The target is a gamma-glutamylcyclotransferase from Pseudomonadota.

Target sequence: MAQHLFVYGTLMSGAGHRMGARLQREARLVGLARIKGRLYDLGAYPALVETGPADGDVHGEVFELIDPSRSLRWLDAYEGIVPGREAHSEYARVERTVRLEDGRELTAWVYIYRAPVHGRPIIESGRWLSRPRFQSIHRRGGVQSQPS

Starting minibinder sequence: MSERDEAEVLRQFRRMLREFQSYFESQARELEDSDDEDKVDNAMDFLLESLNEYARDLDEELSGVSESVREELRQQLYQLRRDMRRALDDEAQ

Backbone model:
């Protein structure tokens, strides 16, 4: 059973959300990682879907859970996994191989979206957290927008 | 579930989801100033688990409606959960 969790959306350390902050209290950030998949924009959070071997990279972070049974309980509730009704839950928690930036592969828990994504925008970059491209408006006076 | 007009089932379900969302947002707002992280975490767990248990109970009651109506209600439930997760995460701002 994996002790690691791969996150790619609102739970990422840079997302600035309450539940991501909770995860950081209960886990150790291992590093940046990627998984094969397709990322859709649901508005408030993304959906990771697995469509086949031609899937691109979805970028995220791996955390090592200090107490997996405790953390996964609230993570499952947050992701809408209903005990006894998993087939009808919006997300499914599965084990997948992810690749860290240093080249290591490890098995991690991942929340895969199981509901329809028809009509939702694809996030072509595979990155929920956009990098600030606005740094091209040079730091000419210290007035600089922060990355989102 | 009793035999009901499926359109009425959709209306009642949607109304109930809106009421639950309003309740959830009110509770989350009351917690935003707390310094006790364990208390906040436990309250949020209770709210999320309560929604998920409510959804489970409704899924059992919906066994008597058509597959197309069940799918529509399921999509409305997912939309509520998306809105509630947004409200939860906005509390961290």
């Amino acid at each position: 059973m994996a002790q690691h969790l791969f996150v790619y959306g609102t739970l990422m350390s840079g997302a600035g959300h309450r539940m991501g902050a909770r995860l950081q209290r209960e886990a150790r950030l291992v590093g940046l990682a990627r998984i094969k998949g397709r990322l859709y924009d649901l508005g408030a959070y993304p959906a990771l879907v697995e469509t086949g071997p031609a899937d691109g990279d979805v970028h995220g972070e791996v955390f090592e859970l200090i107490d997996p049974s405790r953390s996964l309980r609230w993570l499952d509730a947050y992701e809408g996994i209903v005990p006894g009704r998993e087939a009808h839950s919006e997300y499914a928690r599965v084990e997948r191989t992810v690749r860290l930036e240093d080249g290591r592969e490890l098995t991690a828990w991942v929340y895969i979206y199981r509901a329809p994504v028809h009509g939702r925008p694809i996030i072509e970059s595979g990155r929920w957290l956009s990098r600030p491209r606005f740094q091209s408006i040079h730091r000419r006076g210290g007035v600089q927008s922060q990355p989102s | 579930m009793s035999e009901r007009d499926e359109a009425e089932v959709l209306r009642q379900f949607r109304r109930m989801l809106r009421e639950f969302q309003s309740y959830f947002e009110s509770q989350a707002r009351e917690l935003e100033d707390s310094d006790d992280e364990d208390k906040v975490d436990n309250a949020m767990d209770f709210l999320l688990e309560s929604l998920n248990e409510y959804a489970r109970d409704l899924d059992e009651e919906l066994s008597g409606v058509s597959e197309s109506v069940r799918e529509e209600l399921r999509q409305q439930l997912y939309q509520l959960r998306r809105d509630m997760r947004r409200a939860l995460d906005d509390e961290a701002q």

All structures and effects below are model predictions, plausible but untested by experiment.

## Mutant 1: L48→F

L48, in the binder's second helix, packed against target A77 and Y78. The mutant was expected to be a stronger binder than the starting design and became the reference, the best design so far. F48 kept both partners as the binder shifted, and its larger ring probably covered this nonpolar patch more fully.

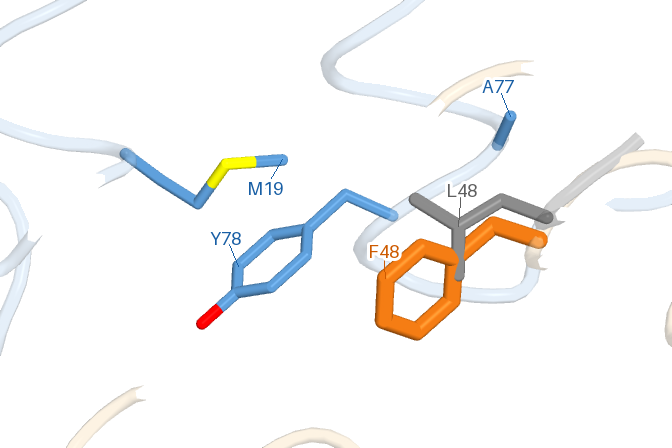
L48→F beside target M19, A77 and Y78, with the old side chain gray, the new one orange and target residues blue. Each close-up shows one of several predicted models, with close polar atoms joined by dashes; a bond that most other predictions lack is treated as absent in the text.

## Mutant 2: D33→L

Binder D33, in the first helix, had no stable contact with the target. Predicted binding was essentially unchanged, and the reference was kept. Leucine found no partner either, which likely explains the indifference.

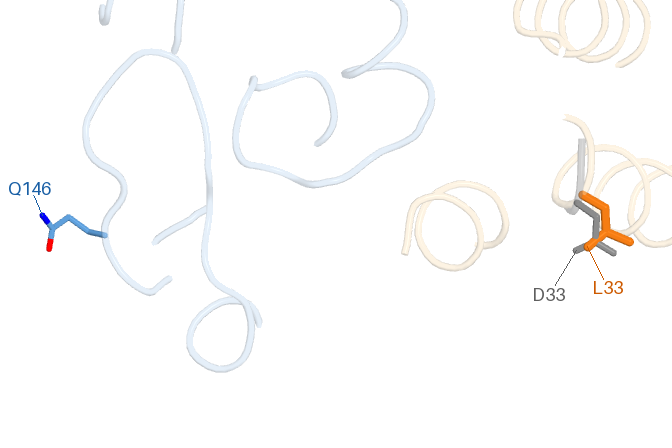
D33→L with target Q146.

## Mutant 3: E49→G

Binder E49, in the second helix, only grazed target R73 and A77. The mutant was expected to bind about as well as the reference and was not adopted. Glycine made no steady contact and the binder shifted, suggesting that the glutamate had contributed little.

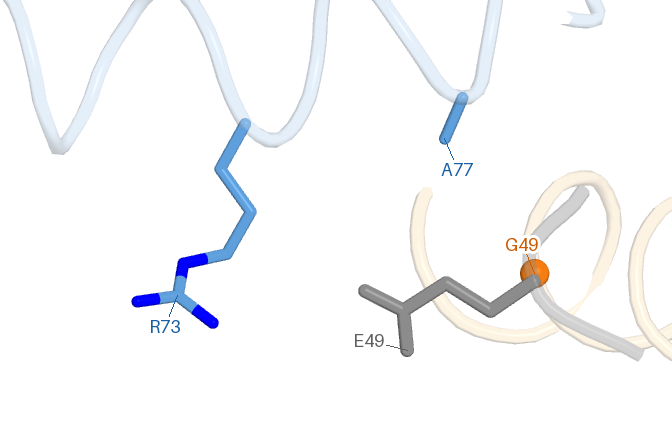
E49→G near target R73 and A77.

## Mutant 4: R56→Y/L77→Y

Binder R56, in the second helix, brushed target V82, P83 and R85, while L77, in the third, had no steady partner. Together, the mutations gave what was expected to be a stronger binder, and both were carried forward.

In a shifted pose, Y56 packed against target V82 and R85, and Y77 lightly touched target H88. Binder A55 and L58 also gained contacts along this loop. Placing a ring instead of a positive charge beside a target arginine may have helped, although neither mutation was tested alone.

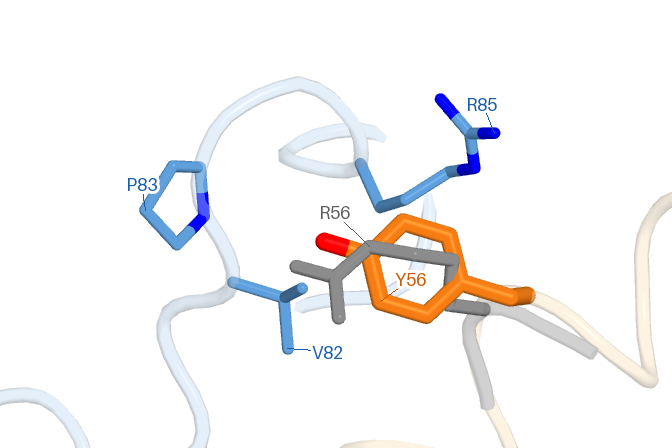
R56→Y beside target V82, P83 and R85.

## Mutant 5: R85→D

Binder R85, in the third helix, lay against target Y45 and Y78, hydrogen-bonded to the latter and formed a salt bridge with target E79. Despite the charge reversal, no clear change in binding was predicted, and the reference stood. Aspartate retained both tyrosine contacts and hydrogen-bonded to target H17 and Y78, perhaps offsetting the lost salt bridge.

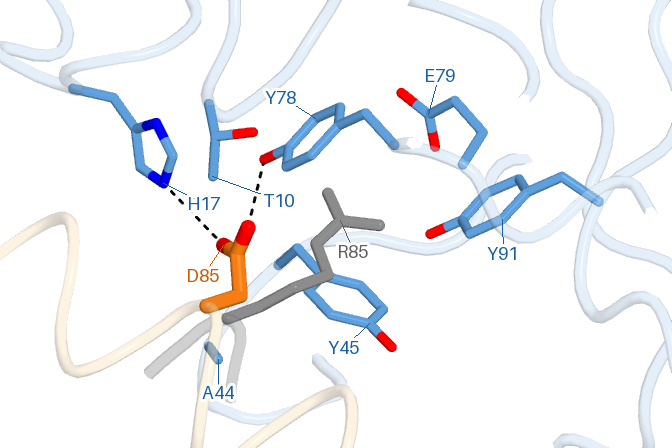
R85→D among target H17, Y45, Y78 and E79.

## Mutant 6: Y77→Q/R82→E

Both positions lie in the binder's third helix. Y77 grazed target H88, and R82 packed on target Y45 and paired with E90, though near the like-charged R120. A weaker binder was expected, so the pair was discarded.

Q77 had no stable partner, and E82 kept Y45 but lost the salt bridge. Binder A55 and L58 also lost their loop contacts. Either mutation could have been responsible.

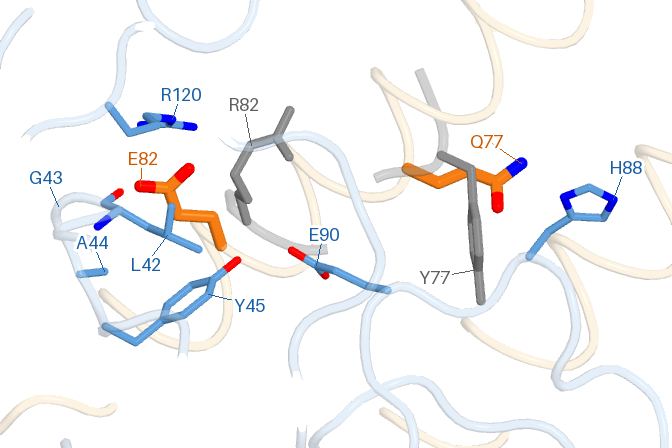
R82→E/Y77→Q with target Y45, H88, E90 and R120.

## Mutant 7: A55→M/R85→L

Binder A55 sat against target V82 and R85, while the binder's own R85 engaged target Y45, Y78 and E79. This mutant was expected to be a weaker binder and was dropped.

M55 merely brushed target H88. L85 still packed on the tyrosines but, unlike the tolerated aspartate, formed no hydrogen bonds. Lost polar bonding or poor accommodation of the methionine could explain the decline.

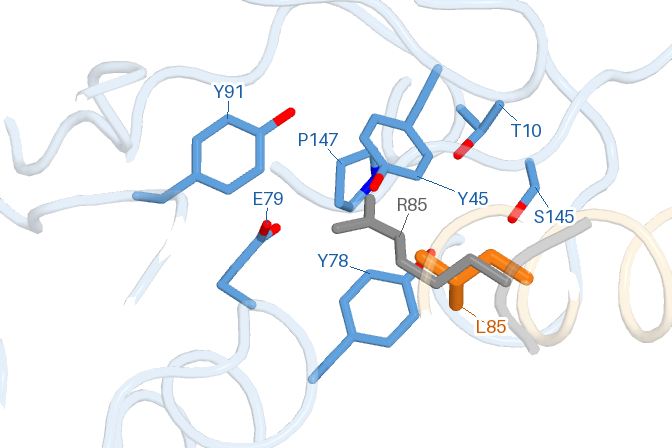
R85→L near target Y45, Y78 and E79.

## Mutant 8: D41→W/L58→G

In the binder's second helix, D41 formed salt bridges with target R22 and R25, close to the like-charged E26, and L58 packed on target H88. The expectation was a far weaker binder, and the reference remained.

The complex could not be modelled reliably, leaving no contacts to interpret. Tryptophan may have been too bulky, or glycine may have destabilized the helix.

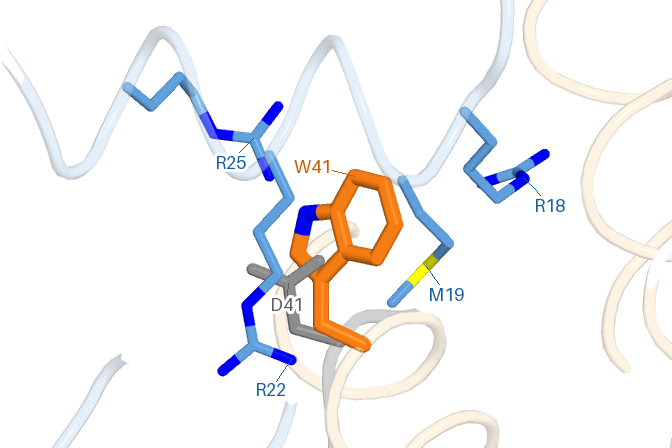
D41→W with target R18, M19, R22 and R25.

## Mutant 9: D45→I/R85→Y

Binder D45, in the second helix, paired with target R22, and binder R85 bridged to target E79 beside Y45 and Y78. The combination was expected to make a weaker binder and was not kept.

The binder shifted, with I45 packing on target M19 and W74, and Y85 retaining the tyrosine contacts. Both salt bridges disappeared, as did that between binder D41 and target R22. The added packing apparently did not compensate.

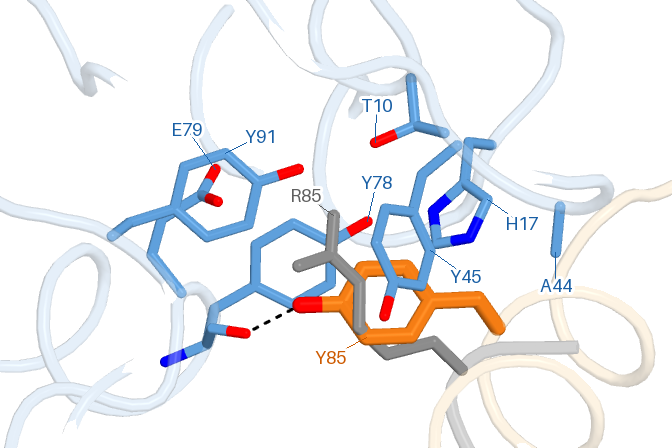
R85→Y among target H17, Y45, Y78 and E79.

## Mutant 10: L58→I/Y78→S

Binder L58 contacted target H88. Binder Y78, in the third helix, packed on target H88, E90 and A115 and hydrogen-bonded to the H88 backbone. Relative to the reference, which was retained, the mutant was expected to be a weaker binder.

I58 preserved its contact in a shifted pose, whereas S78 only skimmed target E90. Loss of the broad aromatic surface was the likelier cause, though it was not isolated.

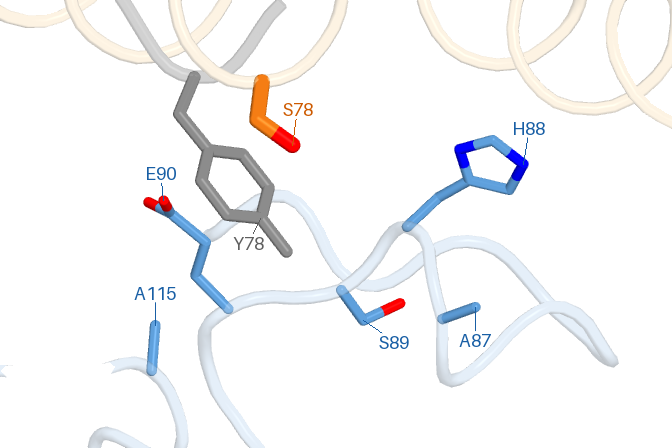
Y78→S near target H88, E90 and A115.

## Mutant 11: V40→I/D41→L

In the second helix, binder V40 packed on target R18, and D41 paired with target R22 and R25 near E26. The mutant was expected to be a stronger binder and became the new reference.

I40 stayed on target R18, and L41 packed against both R18 and R22. Binder E37 gained a salt bridge with target R18, and binder M44 reached target M19. Arginine's long aliphatic stem can support nonpolar packing, which, with the removal of an acid near E26, may have outweighed the lost salt bridges. The two mutations' contributions were not separated.

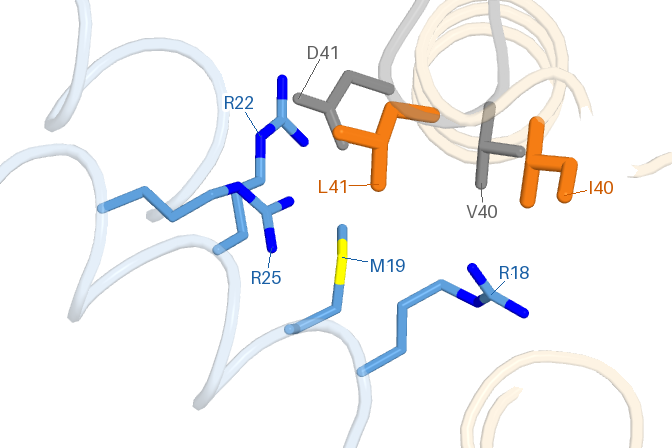
D41→L/V40→I beside target R18, M19, R22 and R25.

## Mutant 12: M44→A/R74→I

Binder M44, in the second helix, rested on target R18 and M19, while R74, in the third, just reached target H88. A much weaker binder was expected, and neither mutation was retained.

A44 scarcely touched target M19, I74 had no steady contact, and binder R81 lost its salt bridge with target E90. Truncating the methionine probably left a gap, although R74→I may have contributed.

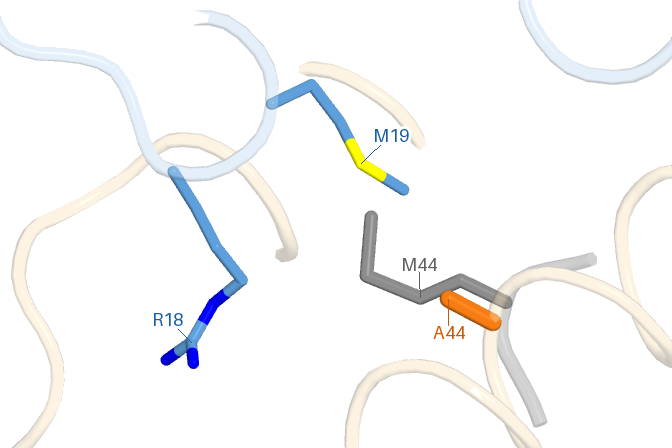
M44→A with target R18 and M19.

## Mutant 13: R82→L/R85→Y

Binder R82 packed on target L42 and Y45. Binder R85 contacted target Y45, hydrogen-bonded to T10 and Y78 and paired with E79. This mutant was expected to be a far weaker binder, so the reference was unchanged.

L82 only grazed target A44 and Y45, and Y85 kept the tyrosine contacts but not the bonds to T10 and E79. The binder shifted, and its I40 and L41 left target R18. Together, the two arginines may have helped set its orientation.

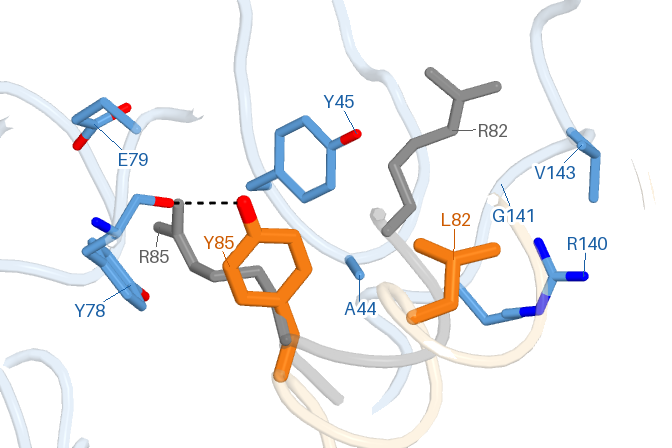
R85→Y/R82→L near target A44, Y45, Y78 and E79.

## Mutant 14: N52→Q/Q93→W

Binder N52, in the second helix, hydrogen-bonded to the backbone of target A77 and packed on G80. The C-terminal Q93 had no stable partner. The result was expected to be a weaker binder and was set aside.

The longer Q52 packed on target A77 and bonded to the I81 backbone instead, while W93 lay against target H17. These contacts did not clearly explain the decline.

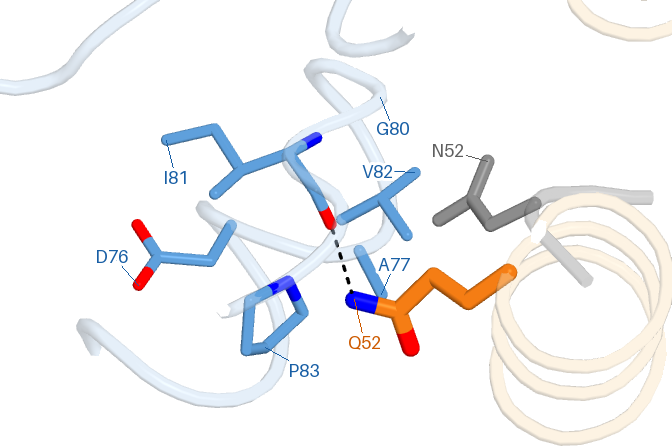
N52→Q beside target A77, G80 and I81.

## Mutant 15: L41→R/R81→A

Binder L41 packed on target R18 and R22. Binder R81, in the third helix, bonded to the backbone of target Y78 and paired with E90. The mutant was expected to be a much weaker binder and was rejected.

No dependable binding orientation emerged. Repulsion between R41 and the target's arginines, loss of the R81 bonds, or both could have been the cause.

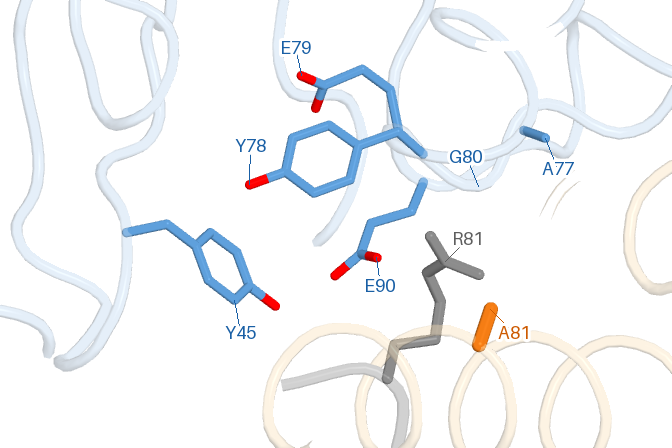
R81→A with target Y78, E79, G80 and E90.

## Final design

The best design was mutant 11, carrying V40→I/D41→L/L48→F/R56→Y/L77→Y. It was expected to be a far stronger binder than the starting design, and its interface was modelled with confidence.

Final sequence: MSERDEAEVLRQFRRMLREFQSYFESQARELEDSDDEDKILNAMDFLFESLNEYAYDLDEELSGVSESVREELRQQYYQLRRDMRRALDDEAQ

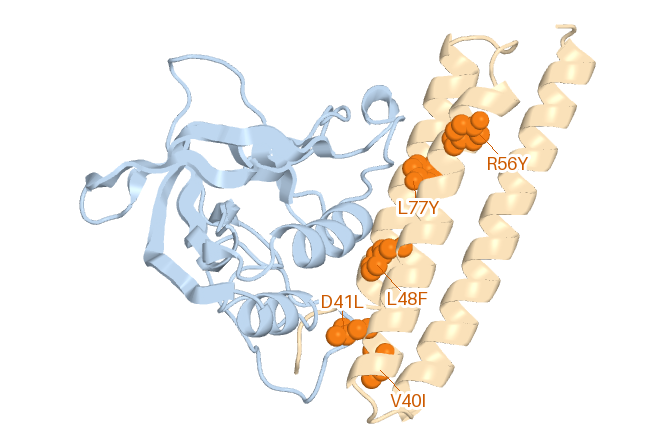
The final complex, with the target pale blue, the binder pale orange and side chains that differ from the start as orange spheres.

## What the target favored

Along the binder's second helix, the predictions favored aliphatic side chains at 40, 41 and 44 against target R18, M19 and R22, with the acids E37 and D45 pairing with nearby target arginines. They also favored phenylalanine at 48 on target A77 and Y78, asparagine at 52 for a backbone hydrogen bond, and tyrosine at 56 against target R85.

In the third helix, they favored retaining an aromatic ring at 78 against target E90 and A115, and arginines at 81 and 82 facing target E90 and Y45, respectively. Position 85 accepted arginine or aspartate, both hydrogen-bonding to target Y78. The mutations at 33 and 49 made little predicted difference.

The predictions argued against truncating binder M44, Y78 or R81, placing tryptophan or arginine at 41, or using leucine or tyrosine at 85. Each of these warnings came from a double mutant, so the individual effects remained uncertain.